# Side-chain requirements of an antibody Fv against a Tepidiphilus macro domain

The target was a macro domain-containing protein from Tepidiphilus, modelled with this sequence: MSQDDGITFHPDGSIPQHGEVFAFGANLAGRHGGGAAAEAVRRFGAQMGVGWGYMGTPPRHSFAIPTLDENFEVLPLEEIKRYVERFIQFVAEHPQLRFFITRVGCGIAGYRDEQIAPLFRPLIAIGRCSFAEQWRPYLLEG

The binder was an antibody Fv with these starting chains: VH: QVQLVQSGAEVKKPGASVKVSCKAFGYTFTSYGIHWVRQAPGQGLEWVGWIGNRKGLTNYAQKFQGRVTMTRDTSISTAYMELSRLRSDDTAVYYCARMDLEFEHLDIWGQGTMVTVSS VL: DIQMTQSPSSVSASVGDRVTIACRASESIYSQLNWYQQRPGKAPQLLIYAADNLQSGVPSRFSGSGSGTDFTLTINSLQPEDFATYYCQQLDDNRITFGGGTKLEIK

Predicted starting complex, target first:
């Protein structure tokens, strides 16, 4: 684990196998009824009514990143970027945690991978993250 | 009562366009998405596309890209699907269905609109 | 796009029988698999959502199971009104794919 502090990739729709924090796209009302959000409630300690932040305890824990407002309207990309920056700060501040990052914002919120994935690029230097395979070309540029 | 009511049957010639309407009753129209699904005679269900709840974001199945336009008029709680350059294999019943954005399922369906394309 | 393989394409059964219908996704879809019943001449109706949750008003003889790629719909003690076509459906990236359908016919 300590020698595997870099970046890995996982098939879209898979789940963490090693107690990673399940990072998922959420609405600000915390209404986790479908997709990765529902899976986070079922398996990874996410709480109904909580639309932002770290939830649960290892090995069943998750992180909600808002992509929709409380009315299920898509958040502007600039606002999502600010939430992602706060998530990246959390990753930097918790070296004991590893993160399994879904295609945040690419479900109901409707953003394309090329719009969202670049927001996560700073994590390449930090490590300890797994991303969906579809994000590889947008994270590993140059 | 929650329901979706669609416009009546249409007969069209190849090359024409059709616009099907879907009026919502009994719920807050802007809180749900609308999907369009068609079914050719004796065949299964085929997704055509969807239009989002407020911002009107659209996503179309690849085979309809460039021929379909989905719109909505929130002032009258109505969604529309327009299909252009019709072919005989576009003959089908066209359904609208609302999507619960939290649970991501199609919980209410319109009655269907038969579109027949023949020369 | 995710492919949905539904089997069998048709089943002949008698009232009182137990019937199982399978649906396989080409990629993992978590539990985001819905089932619909379509009676002849009618619009589809939601039967089961998120793999195993019965929609309000659906009889308890219907059940769903599965996660990931493999899903099943089970009808226990088949009734006359259950003779219909059943479709599985996934949603990913706001795109929908239906299975090919399973026509359940009276034997």
């Amino acid at each position: 684990m300590s020698q595997d502090d870099g970046i890995t990739f996982h098939p879209d729709g898979s789940i963490p196998q090693h107690g990673e924090v399940f990072a998922f796209g959420a609405n600000l009302a915390g209404r986790h009824g479908g997709g990765a959000a529902a899976e986070a409630v079922r398996r990874f300690g996410a709480q109904m009514g909580v639309g932002w932040g770290y939830m649960g305890t290892p090995p069943r824990h998750s992180f909600a990143i808002p992509t929709l407002d409380e009315n299920f309207e898509v958040l502007p990309l600039e606002e999502i970027k600010r939430y992602v920056e706060r998530f990246i700060q959390f990753v930097a501040e918790h070296p004991q945690l590893r993160f399994f990052i879904t295609r945040v914002g690419c479900g109901i919120a409707g953003y394309r991978d090329e719009q969202i994935a670049p927001l996560f690029r700073p994590l390449i230097a930090i490590g300890r993250c797994s991303f969906a395979e579809q994000w590889r070309p947008y994270l590993l540029e140059g | 009562q929650v329901q979706l009511v669609q416009s009546g049957a249409e007969v069209k010639k190849p090359g024409a366009s059709v616009k099907v309407s879907c009026k919502a009753f009994g719920y807050t129209f802007t809180s749900y998405g609308i999907h369009w699904v068609r079914q050719a005679p004796g065949q299964g269900l085929e997704w055509v596309g969807w239009i989002g709840n407020r911002k009107g974001l659209t996503n179309y199945a690849q085979k309809f890209q460039g021929r379909v336009t989905m719109t909505r008029d929130t002032s009258i709680s109505t969604a529309y699907m327009e299909l252009s350059r019709l072919r005989s294999d576009d003959t089908a019943v066209y359904y609208c269905a609302r999507m619960d954005l939290e649970f991501e399922h199609l919980d209410i369906w319109g009655q269907g609109t038969m579109v027949t394309v023949s020369s | 796009d995710i492919q949905m393989t539904q089997s069998p394409s048709s089943v002949s059964a008698s009232v009182g029988d137990r019937v199982t219908i399978a649906c396989r996704a080409s990629e993992s879809i978590y539990s985001q698999l819905n089932w619909y019943q379509q009676r002849p001449g009618k619009a589809p109706q939601l039967l089961i959502y998120a793999a195993d949750n019965l929609q309000s008003g659906v009889p308890s003889r219907f059940s769903g199971s599965g996660s990931g790629t493999d899903f099943t719909l089970t009808i226990n003690s088949l009734q006359p009104e259950d003779f219909a076509t059943y479709y599985c459906q996934q949603l990913d990236d706001n795109r929908i794919t239906f299975g090919g359908g399973t026509k359940l016919e009276i034997k």

The site consisted mostly of target loops, including Asp12 to Ile15, Arg31 to Gly35, Asn71 to Val74 and Cys106 to Gly110, together with Phe22 on a strand and helical residues such as Ala36 and Glu39. Binder residues are marked VH or VL, and unmarked residues belong to the target. Numbering is sequential along each chain and follows no antibody scheme. All structures and changes in binding were computed, and none was measured.

## CDR-H3 and the edge of CDR-L1

The VH Leu101Val edit seemed to hurt predicted binding. Leucine lay against both Phe72 and Ile108, whereas valine reached only Phe72. The shorter side chain was probably unable to span these two hydrophobic residues, and the starting design remained the parent sequence.

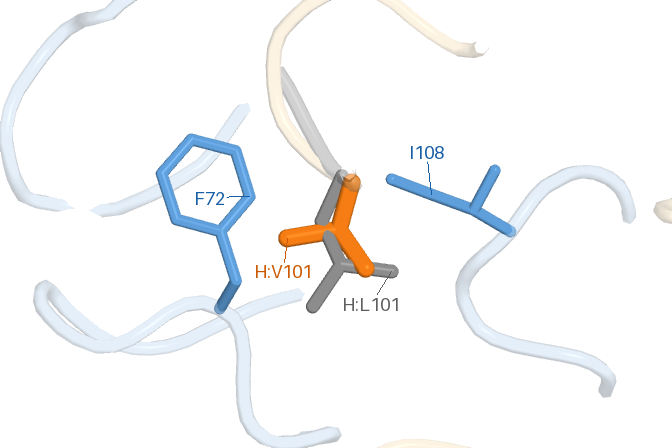
VH Leu101Val beside Phe72 and Ile108, with the old side chain in gray, the new one in orange and target residues in blue. In every panel, a dashed line is a polar contact in that particular model; some don't hold up in repeat predictions, and the text doesn't count them.

In the presence of VL Ser28Thr, modelled binding appeared essentially unaffected. Serine rested on Gly13 and hydrogen-bonded to its backbone, while threonine only grazed Asp12, Gly13 and Ser14. That bond apparently contributed little, and serine stayed.

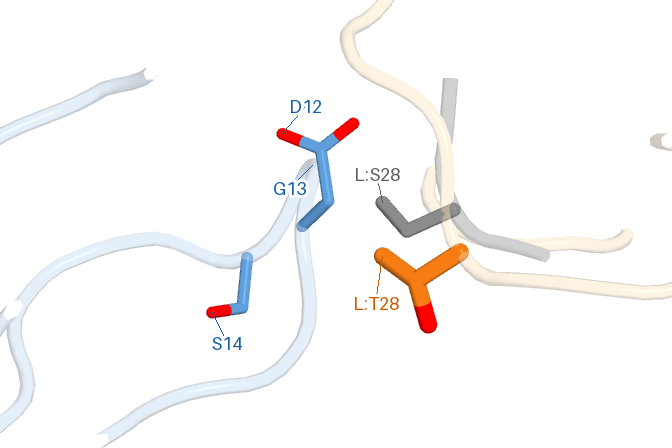
VL Ser28Thr beside Asp12, Gly13 and Ser14.

When edited by VH Glu104Gln, the Fv was predicted to bind more strongly. Both side chains contacted Gly34 and Ile108, so the gain may have come from removing a charge that was costly to bury against this uncharged surface. Although VH Met99 and VH Leu101 lost their packing against Ile108, this variant became the parent sequence.

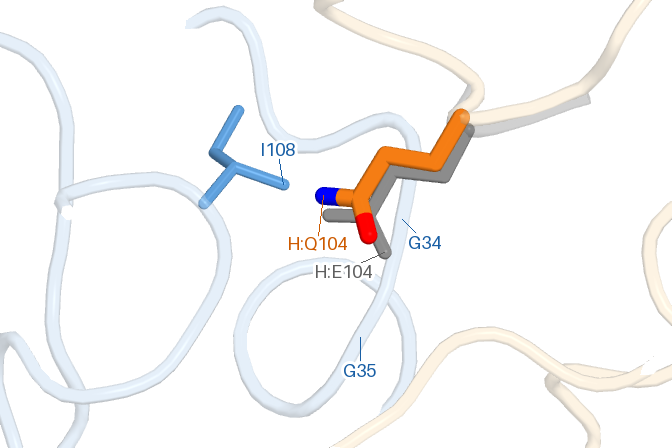
VH Glu104Gln with Gly34, Gly35 and Ile108.

VH Glu102Arg was evaluated, and the variant was expected to bind far more weakly than the parent sequence. Glutamate had formed a salt bridge with Arg31, contacted Gly33 and Phe72, and shared a main-chain hydrogen bond with Gly34. The variant could not be placed reliably on the target, so repulsion between the two arginines remained only a plausible explanation.

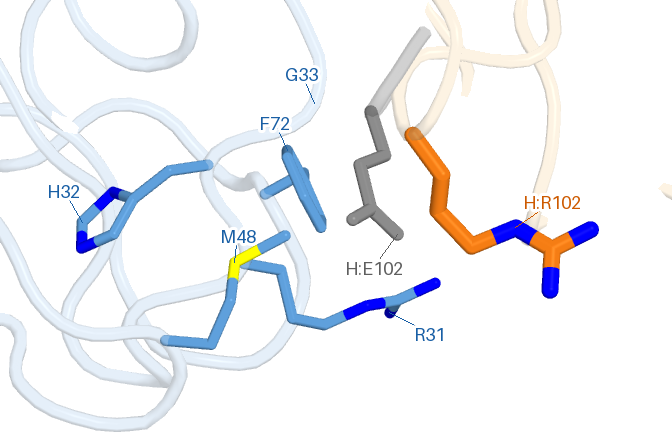
VH Glu102Arg, laid onto the pose of the parent sequence, near Arg31, Gly33 and Phe72.

## CDR-H2 and the light-chain loops

The VH Gly52Arg edit seemed to help in the predictions. Glycine had made no stable contact, but arginine hydrogen-bonded to the backbones of Phe72 and Ile108. Its length and multiple donor groups presumably let it link two separate target loops, and the edit was carried forward.

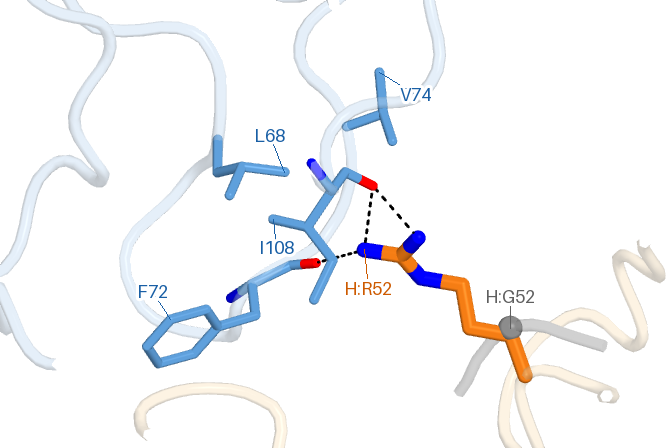
VH Gly52Arg among Leu68, Phe72, Val74 and Ile108.

With VH Gln104Phe + VL Tyr30Arg + VL Asn94Phe, computed binding appeared greatly diminished. VL Arg30 bonded to the Ser14 backbone but lacked the tyrosine's contacts with Phe22 and Ala36. VL Phe94 replaced a hydrogen bond to Gly107 with packing, while VH Phe104 kept the glutamine's partners. Either VL edit offered a reasonable cause, but the effects of the three could not be separated.

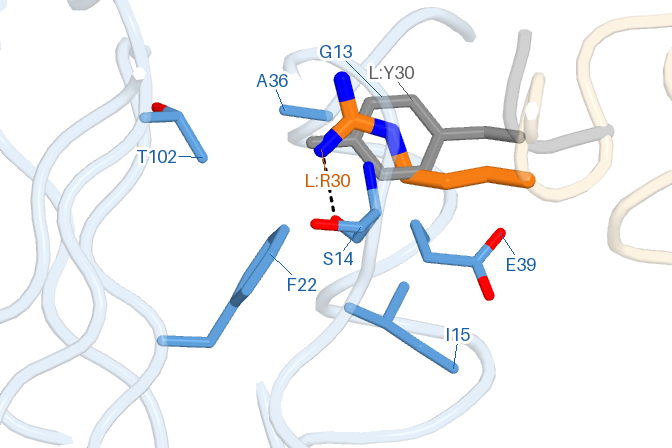
VL Tyr30Arg with target residues including Ser14, Phe22, Ala36 and Glu39.

Once edited by VH Leu57Asp + VH Met99Phe + VL Leu91Phe, the binder was predicted to hold the target more strongly. Both new rings pressed against Ile108, which VH Met99 had only brushed and VL Leu91 had not steadily reached. VH Asp57 replaced a residue without stable contacts and brought a like charge near Glu73. Better enclosure of Ile108 may have outweighed that repulsion, and all three edits entered the parent sequence together.

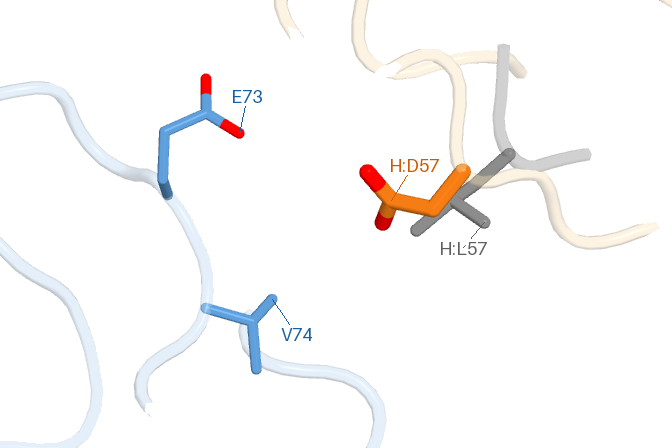
VH Leu57Asp near Glu73 and Val74.

Evaluation of VH Trp50Phe + VH Lys55His + VL Tyr30Asn gave much weaker predicted binding than that of the parent sequence. The smaller ring of VH Phe50 no longer reached Ile108, whereas VH His55 still lay against Glu73. VL Asn30 bonded to the Gly13 backbone but gave up Ile15, Phe22, Ala36 and Glu39. Packing was thus lost on two parts of the site, and either loss could have mattered.

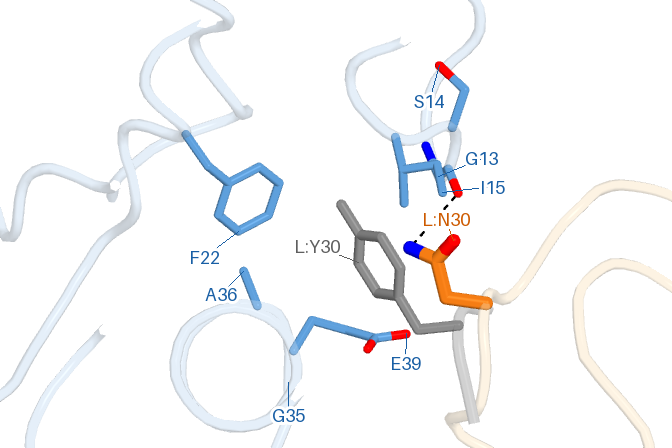
VL Tyr30Asn with target residues including Gly13, Ile15, Phe22 and Glu39.

## The heavy-chain loops around Phe72 and Gly33

The VH Leu101Phe edit seemed to impair modelled binding. Like valine, phenylalanine retained Phe72 and lost Ile108, and here VH Trp50 also parted from Ile108. Since a smaller and a larger hydrophobic residue both fared worse, leucine's shape probably mattered more than bulk.

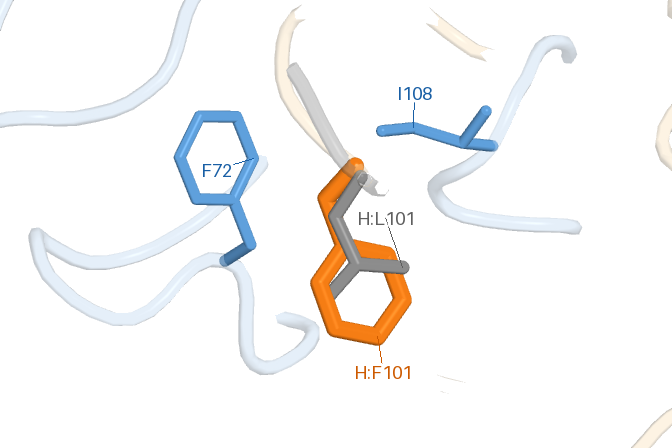
VH Leu101Phe beside Phe72 and Ile108.

In the presence of VH Phe103Val, predicted binding appeared about the same. The ring had rested on Gly33 alone, and valine made only glancing contact with Gly33 and Gly34. This packing seemed dispensable, but the parent sequence was left unchanged.

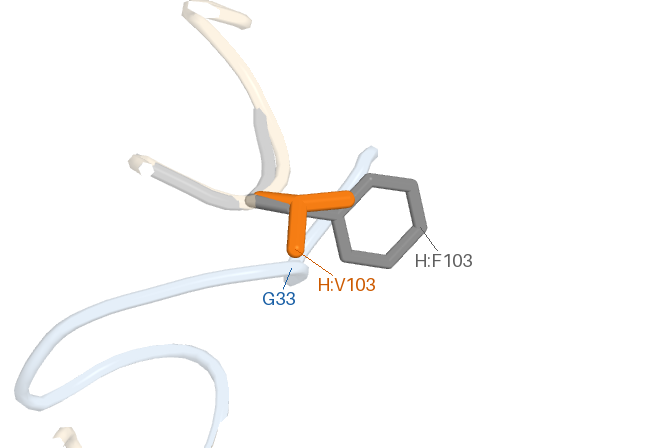
VH Phe103Val beside Gly33.

When edited by VH Arg52Tyr, the Fv was expected to bind far less strongly. Tyrosine still contacted Glu73, but exchanged the hydrogen bonds to the Phe72 and Ile108 backbones for one to the Asn71 backbone. A single hydroxyl apparently could not link the two loops as the guanidinium group had.

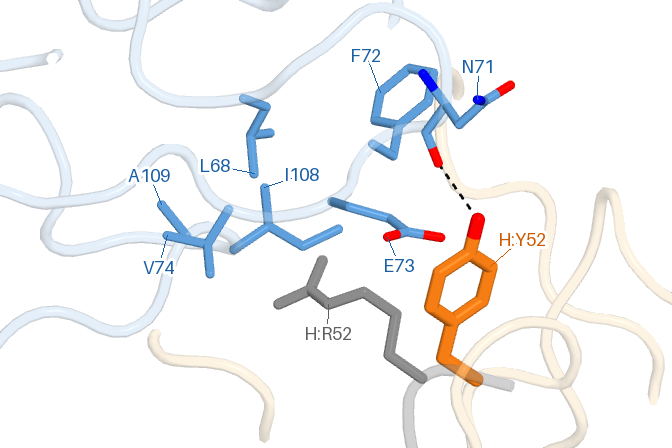
VH Arg52Tyr with target residues including Asn71, Phe72, Glu73 and Ile108.

The reversion VH Arg52Gly was evaluated, and its computed binding fell far below that of the parent sequence. The arginine's contacts disappeared, and VH Trp50 and VH Phe99 also came away from Ile108. This suggested that arginine both bonded to the target and helped seat the nearby rings.

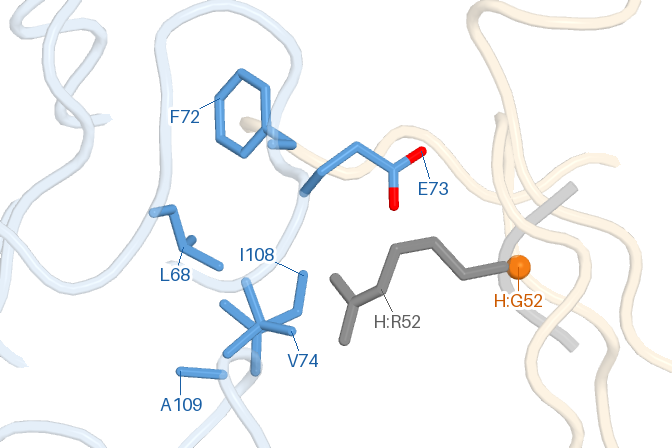
VH Arg52Gly with target residues including Phe72, Glu73 and Ile108.

## The light chain at the Gly107 and Gly13 loops

The VL Asn94Tyr edit seemed to weaken predicted binding. Tyrosine kept the contact with Gly110 and added one with Ile108, but the main-chain hydrogen bond to Gly107 was lost, as was the packing of VH Trp50 against Ile108. The earlier phenylalanine at this position also lacked a bond to Gly107, so a ring may fit poorly against this loop.

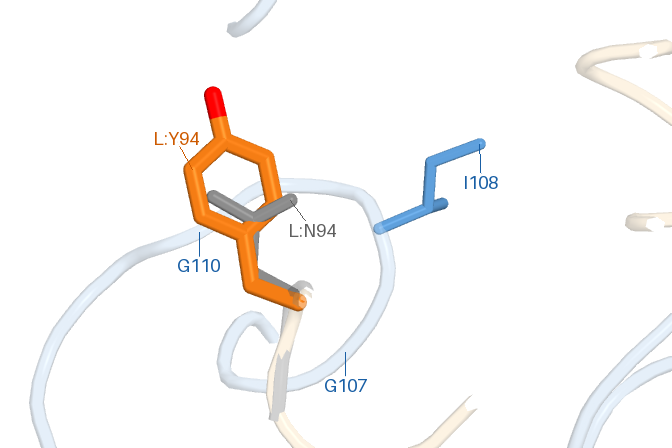
VL Asn94Tyr beside Gly107, Ile108 and Gly110.

With VL Tyr30Trp present, binding appeared little changed in the model. Tryptophan preserved contact with Gly13, Phe22, Ala36 and Glu39, traded Ile15 for Gly35 and Thr102, and hydrogen-bonded to the Gly13 and Ser14 backbones. Either aromatic residue seemed able to cover this surface, and because the added bonds brought no evident gain, tyrosine was retained.

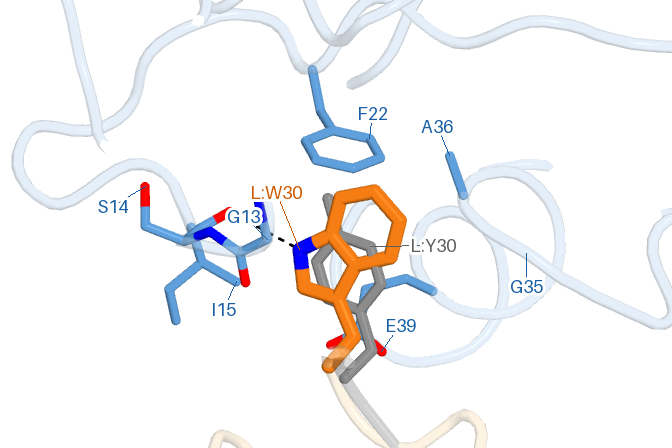
VL Tyr30Trp with target residues including Gly13, Ser14, Phe22 and Ala36.

Edited by VH Leu101Pro + VL Ser28Arg + VL Asp92Glu, the Fv was predicted to bind less strongly. VH Pro101 contacted Phe72 but not Ile108, and VL Arg28 lay along Gly13 and Ser14 without the serine's hydrogen bond. VL Glu92 gained a salt bridge with Arg103 while remaining near the like charge of Asp12. The decline matched the other replacements of VH Leu101, although it could not be assigned to proline alone.

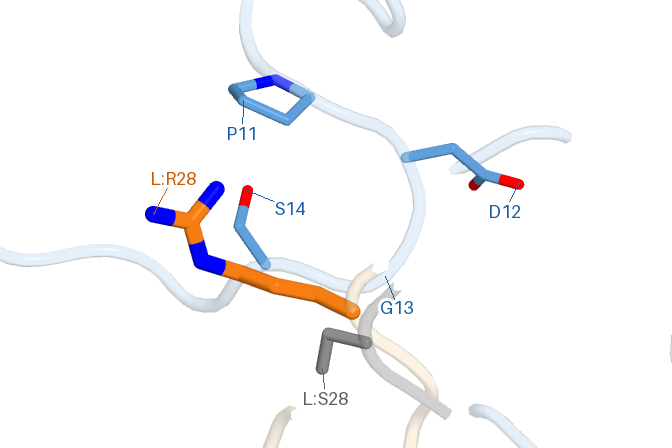
VL Ser28Arg beside Pro11, Asp12, Gly13 and Ser14.

## CDR-H3 at Arg31 and Ile108

On evaluation, VH Glu102Trp gave far weaker predicted binding than the parent sequence. Tryptophan kept the packing against Arg31, Gly33 and Phe72 and the main-chain bond with Gly34, but could not form the salt bridge. VH Arg52 also lost its bond to Phe72. Together with VH Glu102Arg, this pointed to a need for negative charge opposite Arg31.

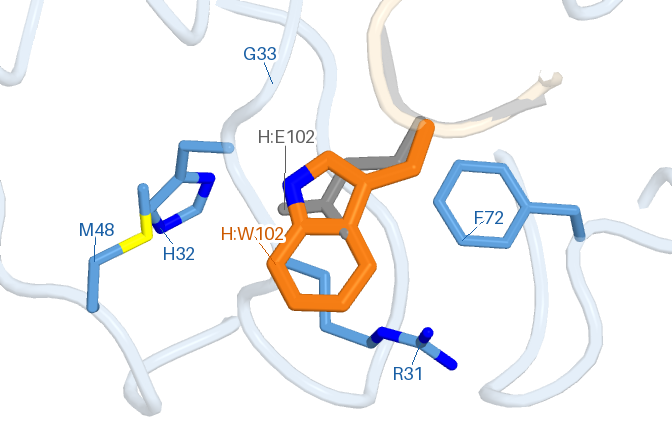
VH Glu102Trp with target residues including Arg31, Gly33 and Phe72.

The VH Phe99Ile edit seemed to hurt computed binding severely. Phenylalanine had packed against Ile108, which the shorter, branched replacement scarcely reached. VH Arg52 also lost its bond to Phe72, and VH Lys55 its contact with Glu73, so the ring may have supported the placement of CDR-H2 as well.

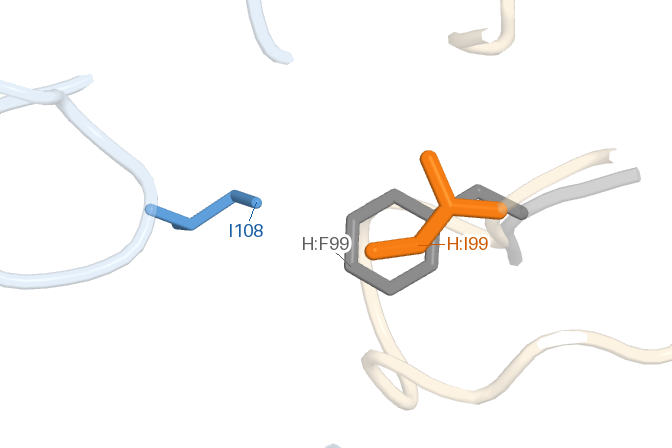
VH Phe99Ile beside Ile108.

## The interface as a whole

The best design carried VH Gly52Arg + VH Leu57Asp + VH Met99Phe + VH Glu104Gln + VL Leu91Phe. Its interface was modelled with confidence, and it was predicted to bind far more strongly than the starting Fv. Its chains were: VH: QVQLVQSGAEVKKPGASVKVSCKAFGYTFTSYGIHWVRQAPGQGLEWVGWIRNRKGDTNYAQKFQGRVTMTRDTSISTAYMELSRLRSDDTAVYYCARFDLEFQHLDIWGQGTMVTVSS VL: DIQMTQSPSSVSASVGDRVTIACRASESIYSQLNWYQQRPGKAPQLLIYAADNLQSGVPSRFSGSGSGTDFTLTINSLQPEDFATYYCQQFDDNRITFGGGTKLEIK

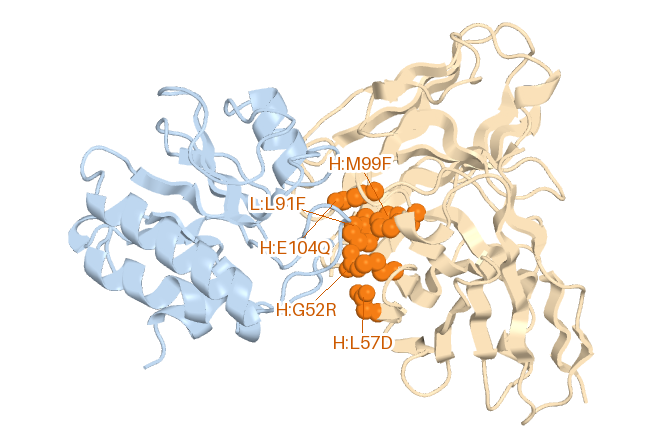
The whole complex, with the target in pale blue, the binder in pale orange and side chains that differ from the start as orange spheres.

The predictions favored a binder that surrounded Ile108 with well-fitted, uncharged side chains: phenylalanine at VH 99, leucine at VH 101 reaching across to Phe72, and glutamine over glutamate at VH 104. VH Trp50 and VL Phe91 joined this cluster, though neither they nor VH Asp57 were tested alone. Around it, the preferred polar residues were arginine at VH 52 for the backbones of Phe72 and Ile108, glutamate at VH 102 for Arg31, and asparagine at VL 94 beside Gly107. Tyrosine or tryptophan at VL 30 suited the surface around Phe22, although the evidence against nonaromatic residues there came only from combined edits.

VL 28 and VH 103 tolerated threonine and valine, respectively. The predictions argued against removing the charged residues at VH 52 and VH 102, reshaping VH 101, giving up the ring at VH 99, or introducing one at VL 94.